Student: The target is an endolysin, with this sequence: MKLNKEGYLLITKHEGLSLKAYLCPAKIPTIGYGNTYYPDGKRVTLLDKEITKEFAFDIFKEIADRFAKRVDTLVTKEINQNQFNALVSFAYNVGTGNFSSSTLLKKVNINPSDLSIKSEFLRWNKANKVVINGLTNRRNEEANIYFS

The starting design is a 94-residue minibinder: MYLVYFKSIKDGWLTLEVIYKDKKRRLELDLPIKIKGVDNFDYILEMVAKAVVILANELKERLGMEGPIKWKTSSKIKRKLDKLAEKFMEEAAQ

Predicted structure:
């Protein structure tokens, strides 16, 4: 499976856009739609020049498609496009390492229709042990899309 | 030498201004806007020290620049930032 237009929009909505390099809360140089590295594997630096919105989407799309490929490999059950988009949005935000070891993925691979999957999305709403409203909103939207 | 000024905190963004060799660069730091208490202050200082150490290391790699970091703030905050910057410099060397 691959991301569709709605999947890209879900991720970009929640990642936000910065045309200038900045330091994210995890203390990693970041640019564009939450990217810490470019498609060629080079790390973002705080000296990097401002990018265009078009270039920001190009680097985002290439990296998001790599996340989508990894999620497609990890999910062993048949799922619909909305479920796939929600899981890729989640993996993009928390990282494929956290996704691959998550109870969320385990439940999806047992029964993609398990209603308890909603609560497994919602648990991932903290930074530095503090509930972050923006993460809660994202997890709720991802869960809603998953079951829509 | 890197002169570091605190420019602003607005809408979860901390902006630093770093002056080096007659050049000026703004660093943008994305802060969790709902973190409260004393631990927020220490976290903010960690973000500041890390950002400037990253910038200094990139300038060393690209341009061969070296020199001390001078923080334009109170003596108490300056001492905390100096200690954090030393820590992050050591970590980057590993």
């Amino acid at each position: 499976m691959k991301l569709n237009k709605e999947g890209y929009l879900l991720i970009t909505k929640h990642e936000g856009l910065s045309l200038k390099a900045y330091l994210c809360p995890a203390k990693i140089p970041t640019i564009g739609y939450g990217n810490t590295y470019y498609p060629d594997g080079k790390r973002v630096t705080l000296l990097d020049k401002e990018i265009t919105k078009e270039f920001a989407f190009d680097i985002f799309k290439e990296i998001a498609d790599r996340f989508a490929k990894r999620v497609d490999t990890l999910v062993t059950k048949e799922i619909n496009q909305n479920q796939f988009n929600a899981l890729v949005s989640f993996a993009y935000n928390v990282g494929t390492g956290n996704f691959s070891s998550s109870t969320l993925l385990k439940k999806v691979n047992i029964n993609p229709s398990d209603l308890s999957i909603k609560s497994e999305f919602l648990r991932w709403n903290k930074a530095n042990k503090v509930v972050i409203n923006g993460l809660t909103n994202r997890r709720n939207e991802e869960a809603n899309i998953y079951f829509s | 030498m890197y002169l570091v000024y605190f420019k602003s905190i607005k809408d979860g963004w901390l902006t630093l201004e770093v002056i080096y060799k007659d050049k000026k660069r703004r660093l943008e730091l994305d802060l969790p806007i709902k973190i409260k208490g004393v631990d927020n202050f220490d976290y903010i200082l960690e973000m500041v020290a890390k950002a400037v150490v990253i910038l200094a290391n990139e300038l060393k790699e690209r341009l061969g620049m070296e020199g001390p970091i001078k923080w334009k703030t109170s003596s108490k905050i300056k001492r905390k930032l100096d200690k954090l910057a030393e820590k992050f410099m050591e970590e980057a060397a590993q």

How does it sit?

Tutor: The binder's third strand pairs with target Leu23 through backbone hydrogen bonds. Its first helix runs across target Pro25, Lys27, Pro29, Leu46 and Leu47, with salt bridges from binder Glu46 to target Lys27 and binder Arg62 to target Asp48. All structures and binding effects here are computed predictions, not laboratory measurements.

Student: What do the binder edits R25L and K50N do?

Tutor: The design ranks far worse, with no reliable placement. In the start, loop residue Arg25 touches target Leu47, and helix residue Lys50 lies against target Leu23 and Lys27. Asparagine may be too short there, but either edit could be responsible.

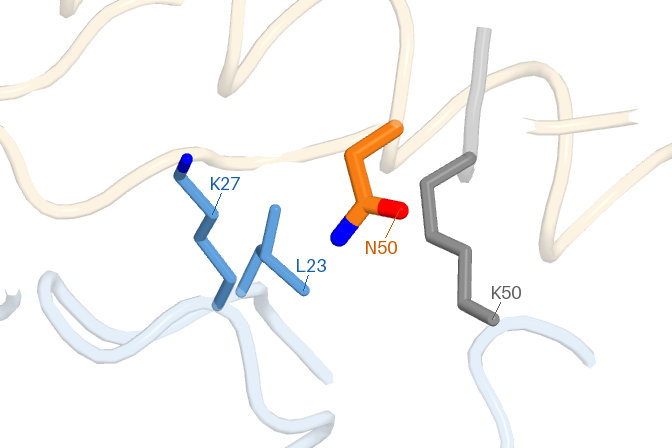
K50N beside target Leu23 and Lys27, with the old side chain gray, the new one orange and target residues blue. Here and below, any dashes link polar atoms that lie close in one sampled model; the description keeps to bonds found in a majority of the models.

Student: And K50Y with A93S?

Tutor: The pair is predicted to be neutral, so the start remains the current lead. Tyrosine keeps lysine's contacts with target Leu23 and Lys27, suggesting that reach matters more than charge. Binder Tyr43 gains a hydrogen bond to target Asn128, while position 93 makes no lasting contact.

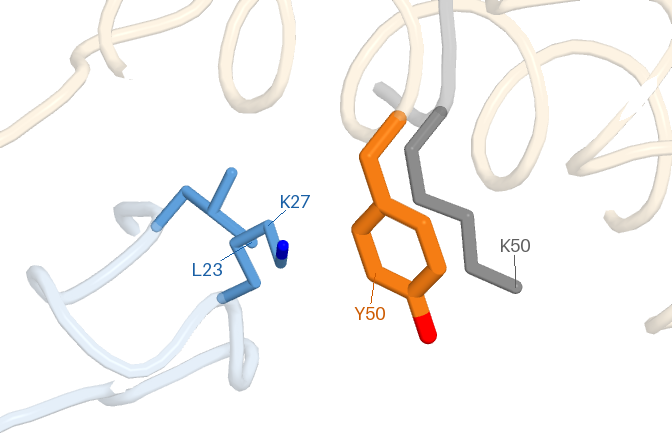
K50Y beside target Leu23 and Lys27.

Student: What about M47W and K50I?

Tutor: Computed binding goes down sharply, and the pose becomes uncertain. Flexible Met47 fits against target Leu23, Pro25 and Lys27. Tryptophan may crowd that spot, or isoleucine may lack the reach of Lys50.

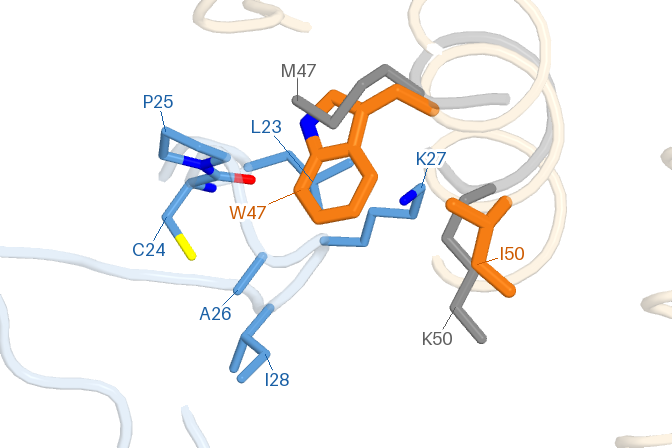
M47W and K50I, overlaid on the earlier pose, near target Leu23, Pro25 and Lys27.

Student: R25Q with E58L?

Tutor: This ranks much lower, without a dependable pose. Arg25 and helix residue Glu58 both touch target Leu47, and Glu58 also meets target Thr45. Their long, charged side chains may suit this partly polar edge.

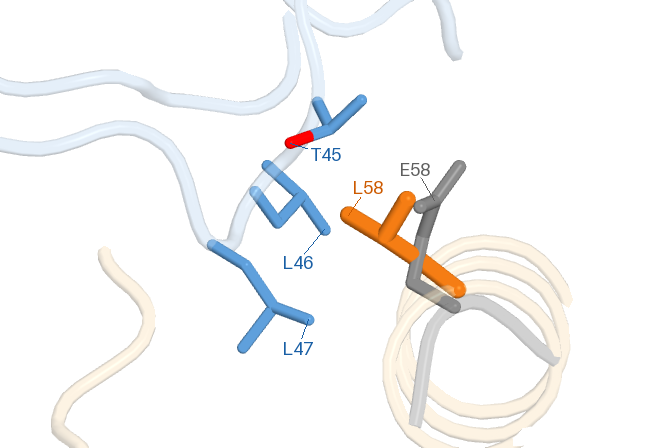
E58L, overlaid on the earlier pose, near target Thr45, Leu46 and Leu47.

Student: How do E28F and L55E fare?

Tutor: They rank better and become the current lead. Position 28 loses its backbone pairing with target Leu23, while Glu55 still touches target Leu47. The pose shifts: binder Pro32 and Lys34 now pair with target Leu23, Asp30 bonds to target Lys20, and Leu31 meets target Leu46. Binder Arg25, Leu27 and Leu29 lose their former packing. The new strand alignment may explain the gain, though neither edit is isolated.

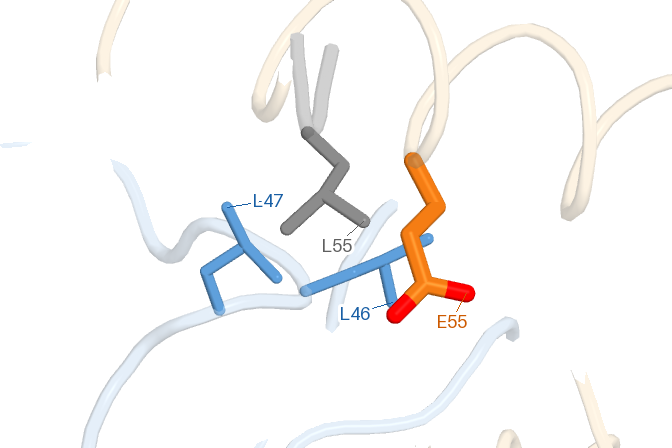
L55E beside target Leu46 and Leu47.

Student: What happens with W13F and I33V?

Tutor: They are expected to reduce affinity greatly, leaving the placement unclear. Trp13, on the second strand, covers target Ser18 and Tyr22, and Ile33 only grazes target Leu23. Both replacements are smaller, so they may lose surface contact or loosen the binder's fold.

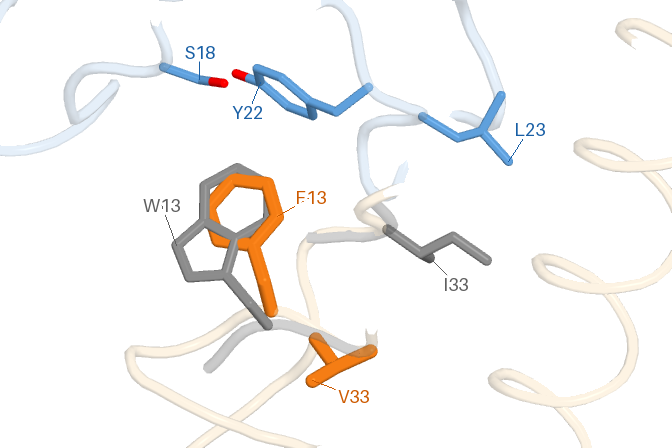
W13F and I33V, overlaid on the earlier pose, near target Ser18, Tyr22 and Leu23.

Student: D30N and G37H?

Tutor: The design ranks far lower and has no trustworthy pose. Asp30 bonds to target Lys20 through a backbone hydrogen bond, and loop residue Gly37 pairs with the backbone of target Asn133 and Gly134. So close an approach may leave no room for histidine.

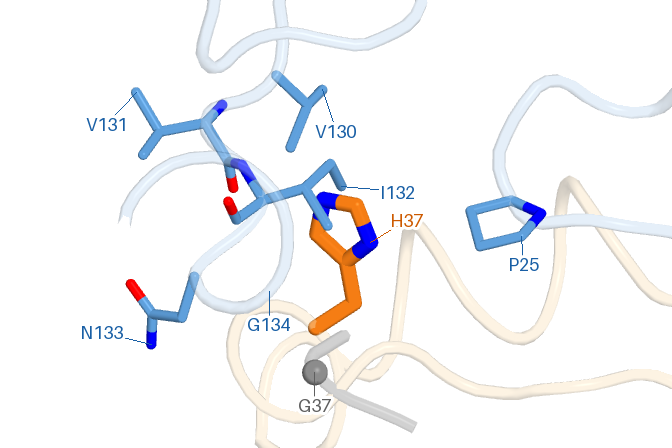
G37H, overlaid on the earlier pose, near target Ile132, Asn133 and Gly134.

Student: What about E46Q with I54V?

Tutor: The pair is predicted to be strongly deleterious, with the pose unresolved. Glutamine removes the charge that Glu46 offers target Lys27. Valine trims Ile54, which rests on target Pro29 and Leu46. Either loss could matter.

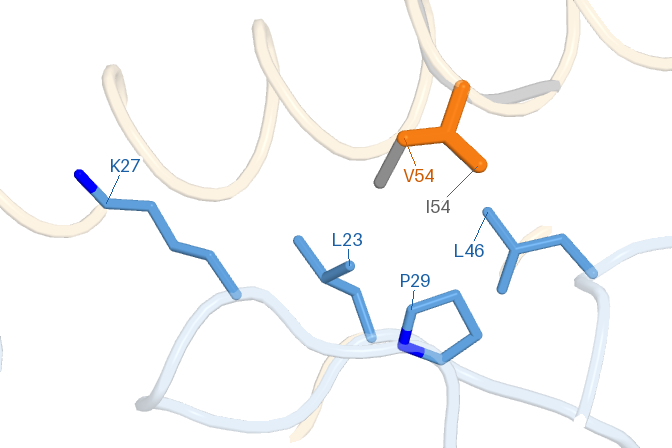
I54V, overlaid on the earlier pose, near target Pro29 and Leu46.

Student: And P32I with K34W?

Tutor: Computed binding drops steeply, and no clear pose emerges. Both original residues pair with target Leu23 and touch target Tyr22, and Lys34 also bonds to the backbone of target Glu15. Losing proline's rigidity or adding tryptophan's bulk could upset this strand.

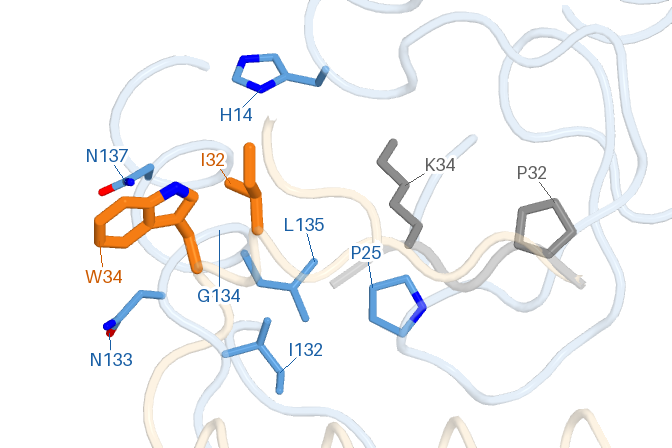
K34W and P32I, overlaid on the earlier pose, near target His14, Pro25 and Ile132.

Student: D30H and D39Y?

Tutor: They rank much worse, with no convincing placement. Asp30 bonds to target Lys20, and loop residue Asp39 to target Asn133. Aromatic rings may fit poorly where these small polar residues sit.

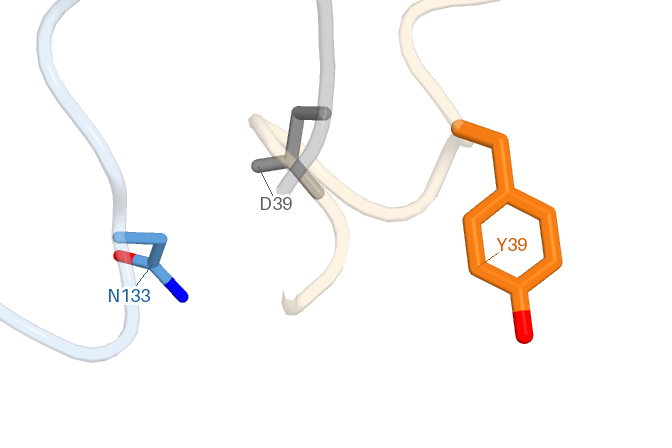
D39Y beside target Asn133.

Student: What do Y43K and E46N do?

Tutor: A large fall in affinity is expected, and the pose is in doubt. Helix residue Tyr43 nestles among target Pro25, Lys27, Ala127, Val130 and Ile132, hydrogen bonding to target Asn128 and the Pro25 backbone. Lysine probably cannot replace that ring, and Asn46 also gives up the salt bridge.

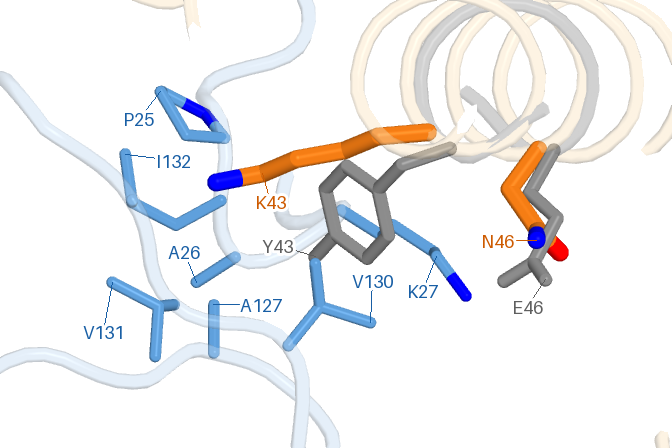
Y43K and E46N, overlaid on the earlier pose, near target Pro25, Lys27 and Ile132.

Student: And I9E with Y43E?

Tutor: This ranks far worse, with no settled position. Ile9, on the first strand, has no regular target contact, though it could support the fold. Both charges at position 43 now accompany large losses, suggesting that this largely nonpolar site prefers the ring.

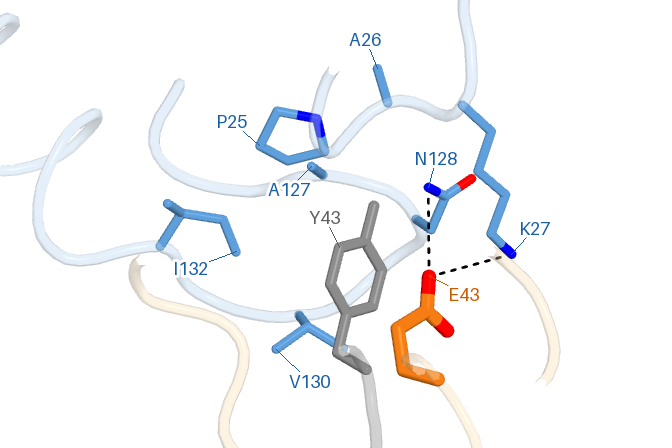
Y43E near target Pro25, Asn128, Val130 and Ile132.

Student: E46R with I54V?

Tutor: Computed binding goes far down, and the placement is unreliable. Arginine puts a positive charge by target Lys27, where it may be repelled. However, I54V also appears in the poorly ranked E46Q pair, so reduced packing against target Pro29 and Leu46 could explain both.

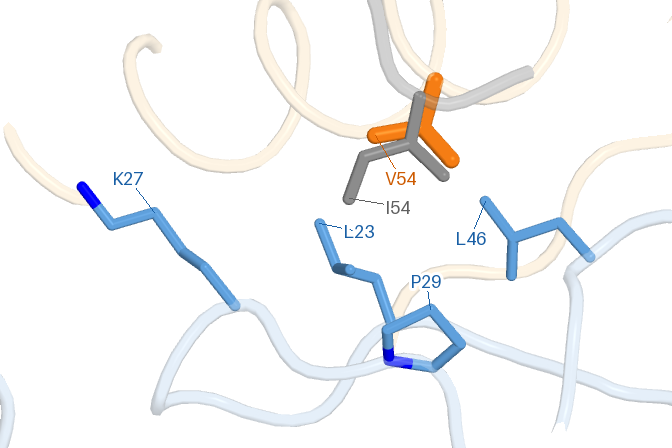
I54V near target Pro29 and Leu46.

Student: How about K34L and L59E?

Tutor: They are predicted to be highly deleterious, leaving no credible pose. Leucine lacks the amino group that Lys34 can offer the backbone of target Glu15. Glutamate places a charge where helix residue Leu59 meets nonpolar target Leu47. Both are plausible costs.

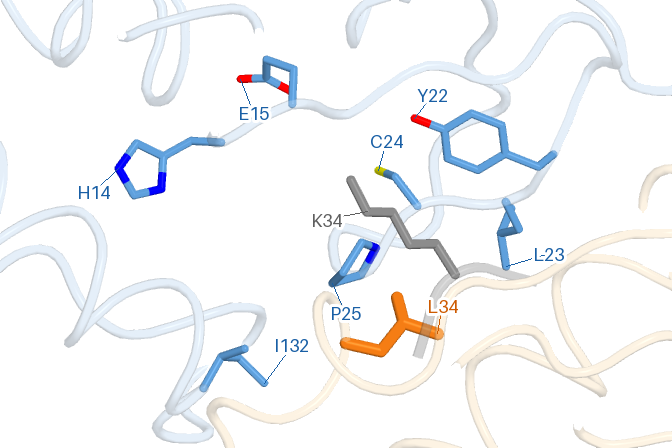
K34L, overlaid on the earlier pose, near target Glu15, Tyr22 and Leu23.

Student: L29I with A51L?

Tutor: The design ranks much lower, its pose undetermined. Strand residue Leu29 only brushes target Leu47, while helix residue Ala51 sits directly against target Leu23. A leucine there might push the helix away.

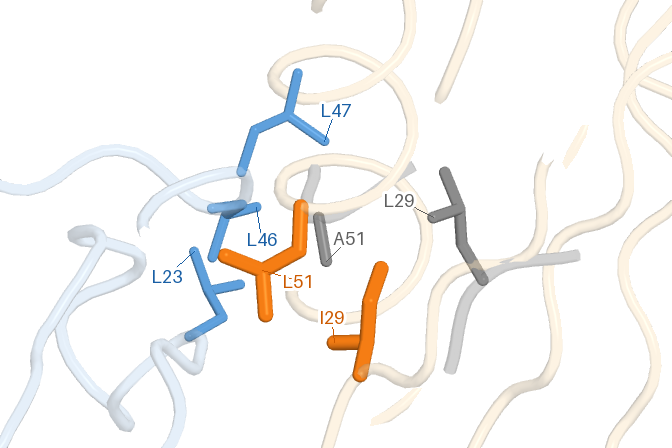
A51L and L29I, overlaid on the earlier pose, near target Leu23, Leu46 and Leu47.

Student: What about D30T and E46Q?

Tutor: The ranking is about the same, and the current lead stays. Thr30 keeps the backbone hydrogen bond to target Lys20, and Gln46 replaces the salt bridge with a hydrogen bond to target Lys27. Contacts with target Val130, Ala127 and Leu47 lapse elsewhere. Since Gln46 is tolerated here, I54V is the likelier cause of their earlier joint loss.

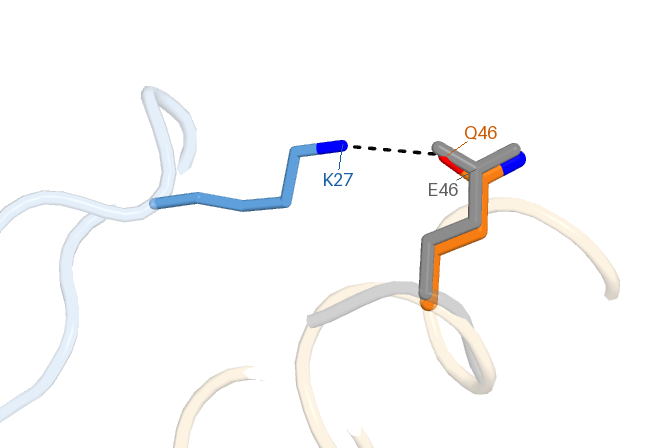
E46Q beside target Lys27.

Student: And E17N with E55L?

Tutor: They are expected to enhance affinity and become the current lead. The restored Leu55 touches both target Leu46 and Leu47, whereas glutamate reaches only the latter. Matching nonpolar surfaces may explain the gain, although Asn17, on the second strand with no persistent target contact, could help indirectly.

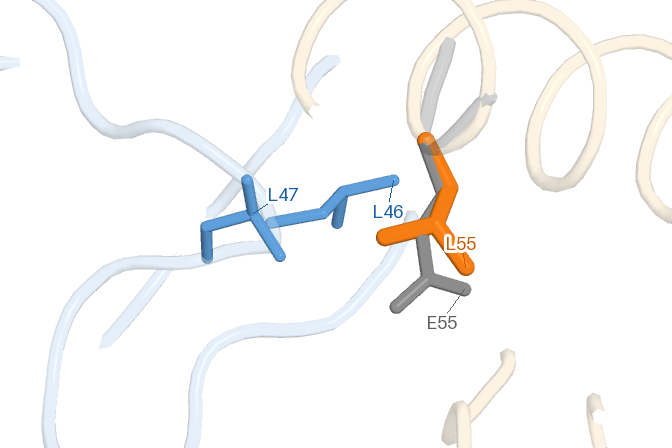
E55L beside target Leu46 and Leu47.

Student: F28E with R62E?

Tutor: Computed binding is essentially unchanged, so neither is kept. Position 28 has no stable target contact either way. Glu62 still touches target Leu47 but loses arginine's hydrogen bond to target Thr45 and salt bridge to target Asp48, so those bonds appear dispensable here.

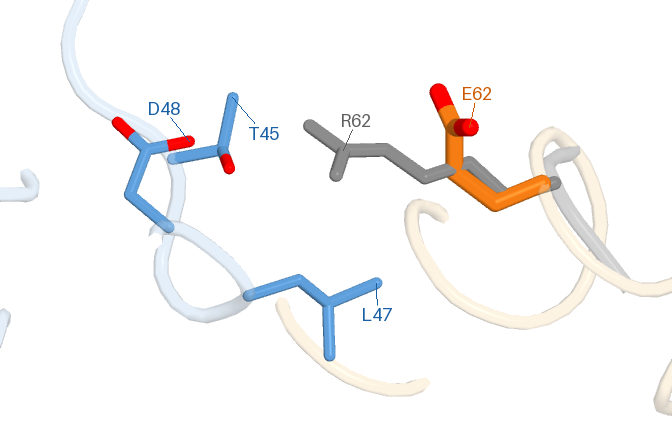
R62E near target Thr45, Leu47 and Asp48.

Student: Which design is best overall?

Tutor: The one carrying E17N and E28F, with Leu55 restored. It ranks far better than the start and has a confidently predicted interface, though direct contacts do not explain what those two edits contribute.

Its sequence is: MYLVYFKSIKDGWLTLNVIYKDKKRRLFLDLPIKIKGVDNFDYILEMVAKAVVILANELKERLGMEGPIKWKTSSKIKRKLDKLAEKFMEEAAQ

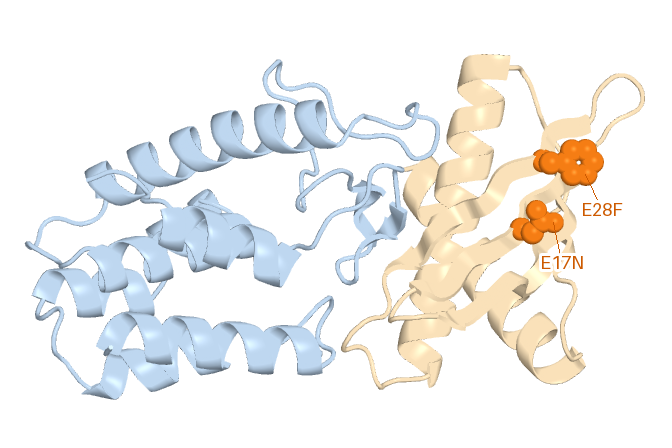
The final complex, with the target pale blue, the binder pale orange and side chains that differ from the start as orange spheres.

Student: What does this target want from a binder?

Tutor: The predictions favor a strand pairing with target Leu23 through binder Pro32 and Lys34, with Trp13 covering target Tyr22. Binder Gly37 and Asp39 bring a close-fitting loop to target Asn133, and Tyr43 supplies a hydrogen-bonding ring between target Pro25 and Ile132. Along the binder's helix, they favor flexible Met47, small Ala51, and nonpolar Ile54, Leu55 and Leu59 over target Pro29, Leu46 and Leu47.

Binder position 46 accepts glutamate or glutamine, 50 lysine or tyrosine, and 62 either charge. The predictions argue against charge at 43, shortening 54, and added bulk at 34, 37, 39, 47 or 51, though each warning rests on paired edits.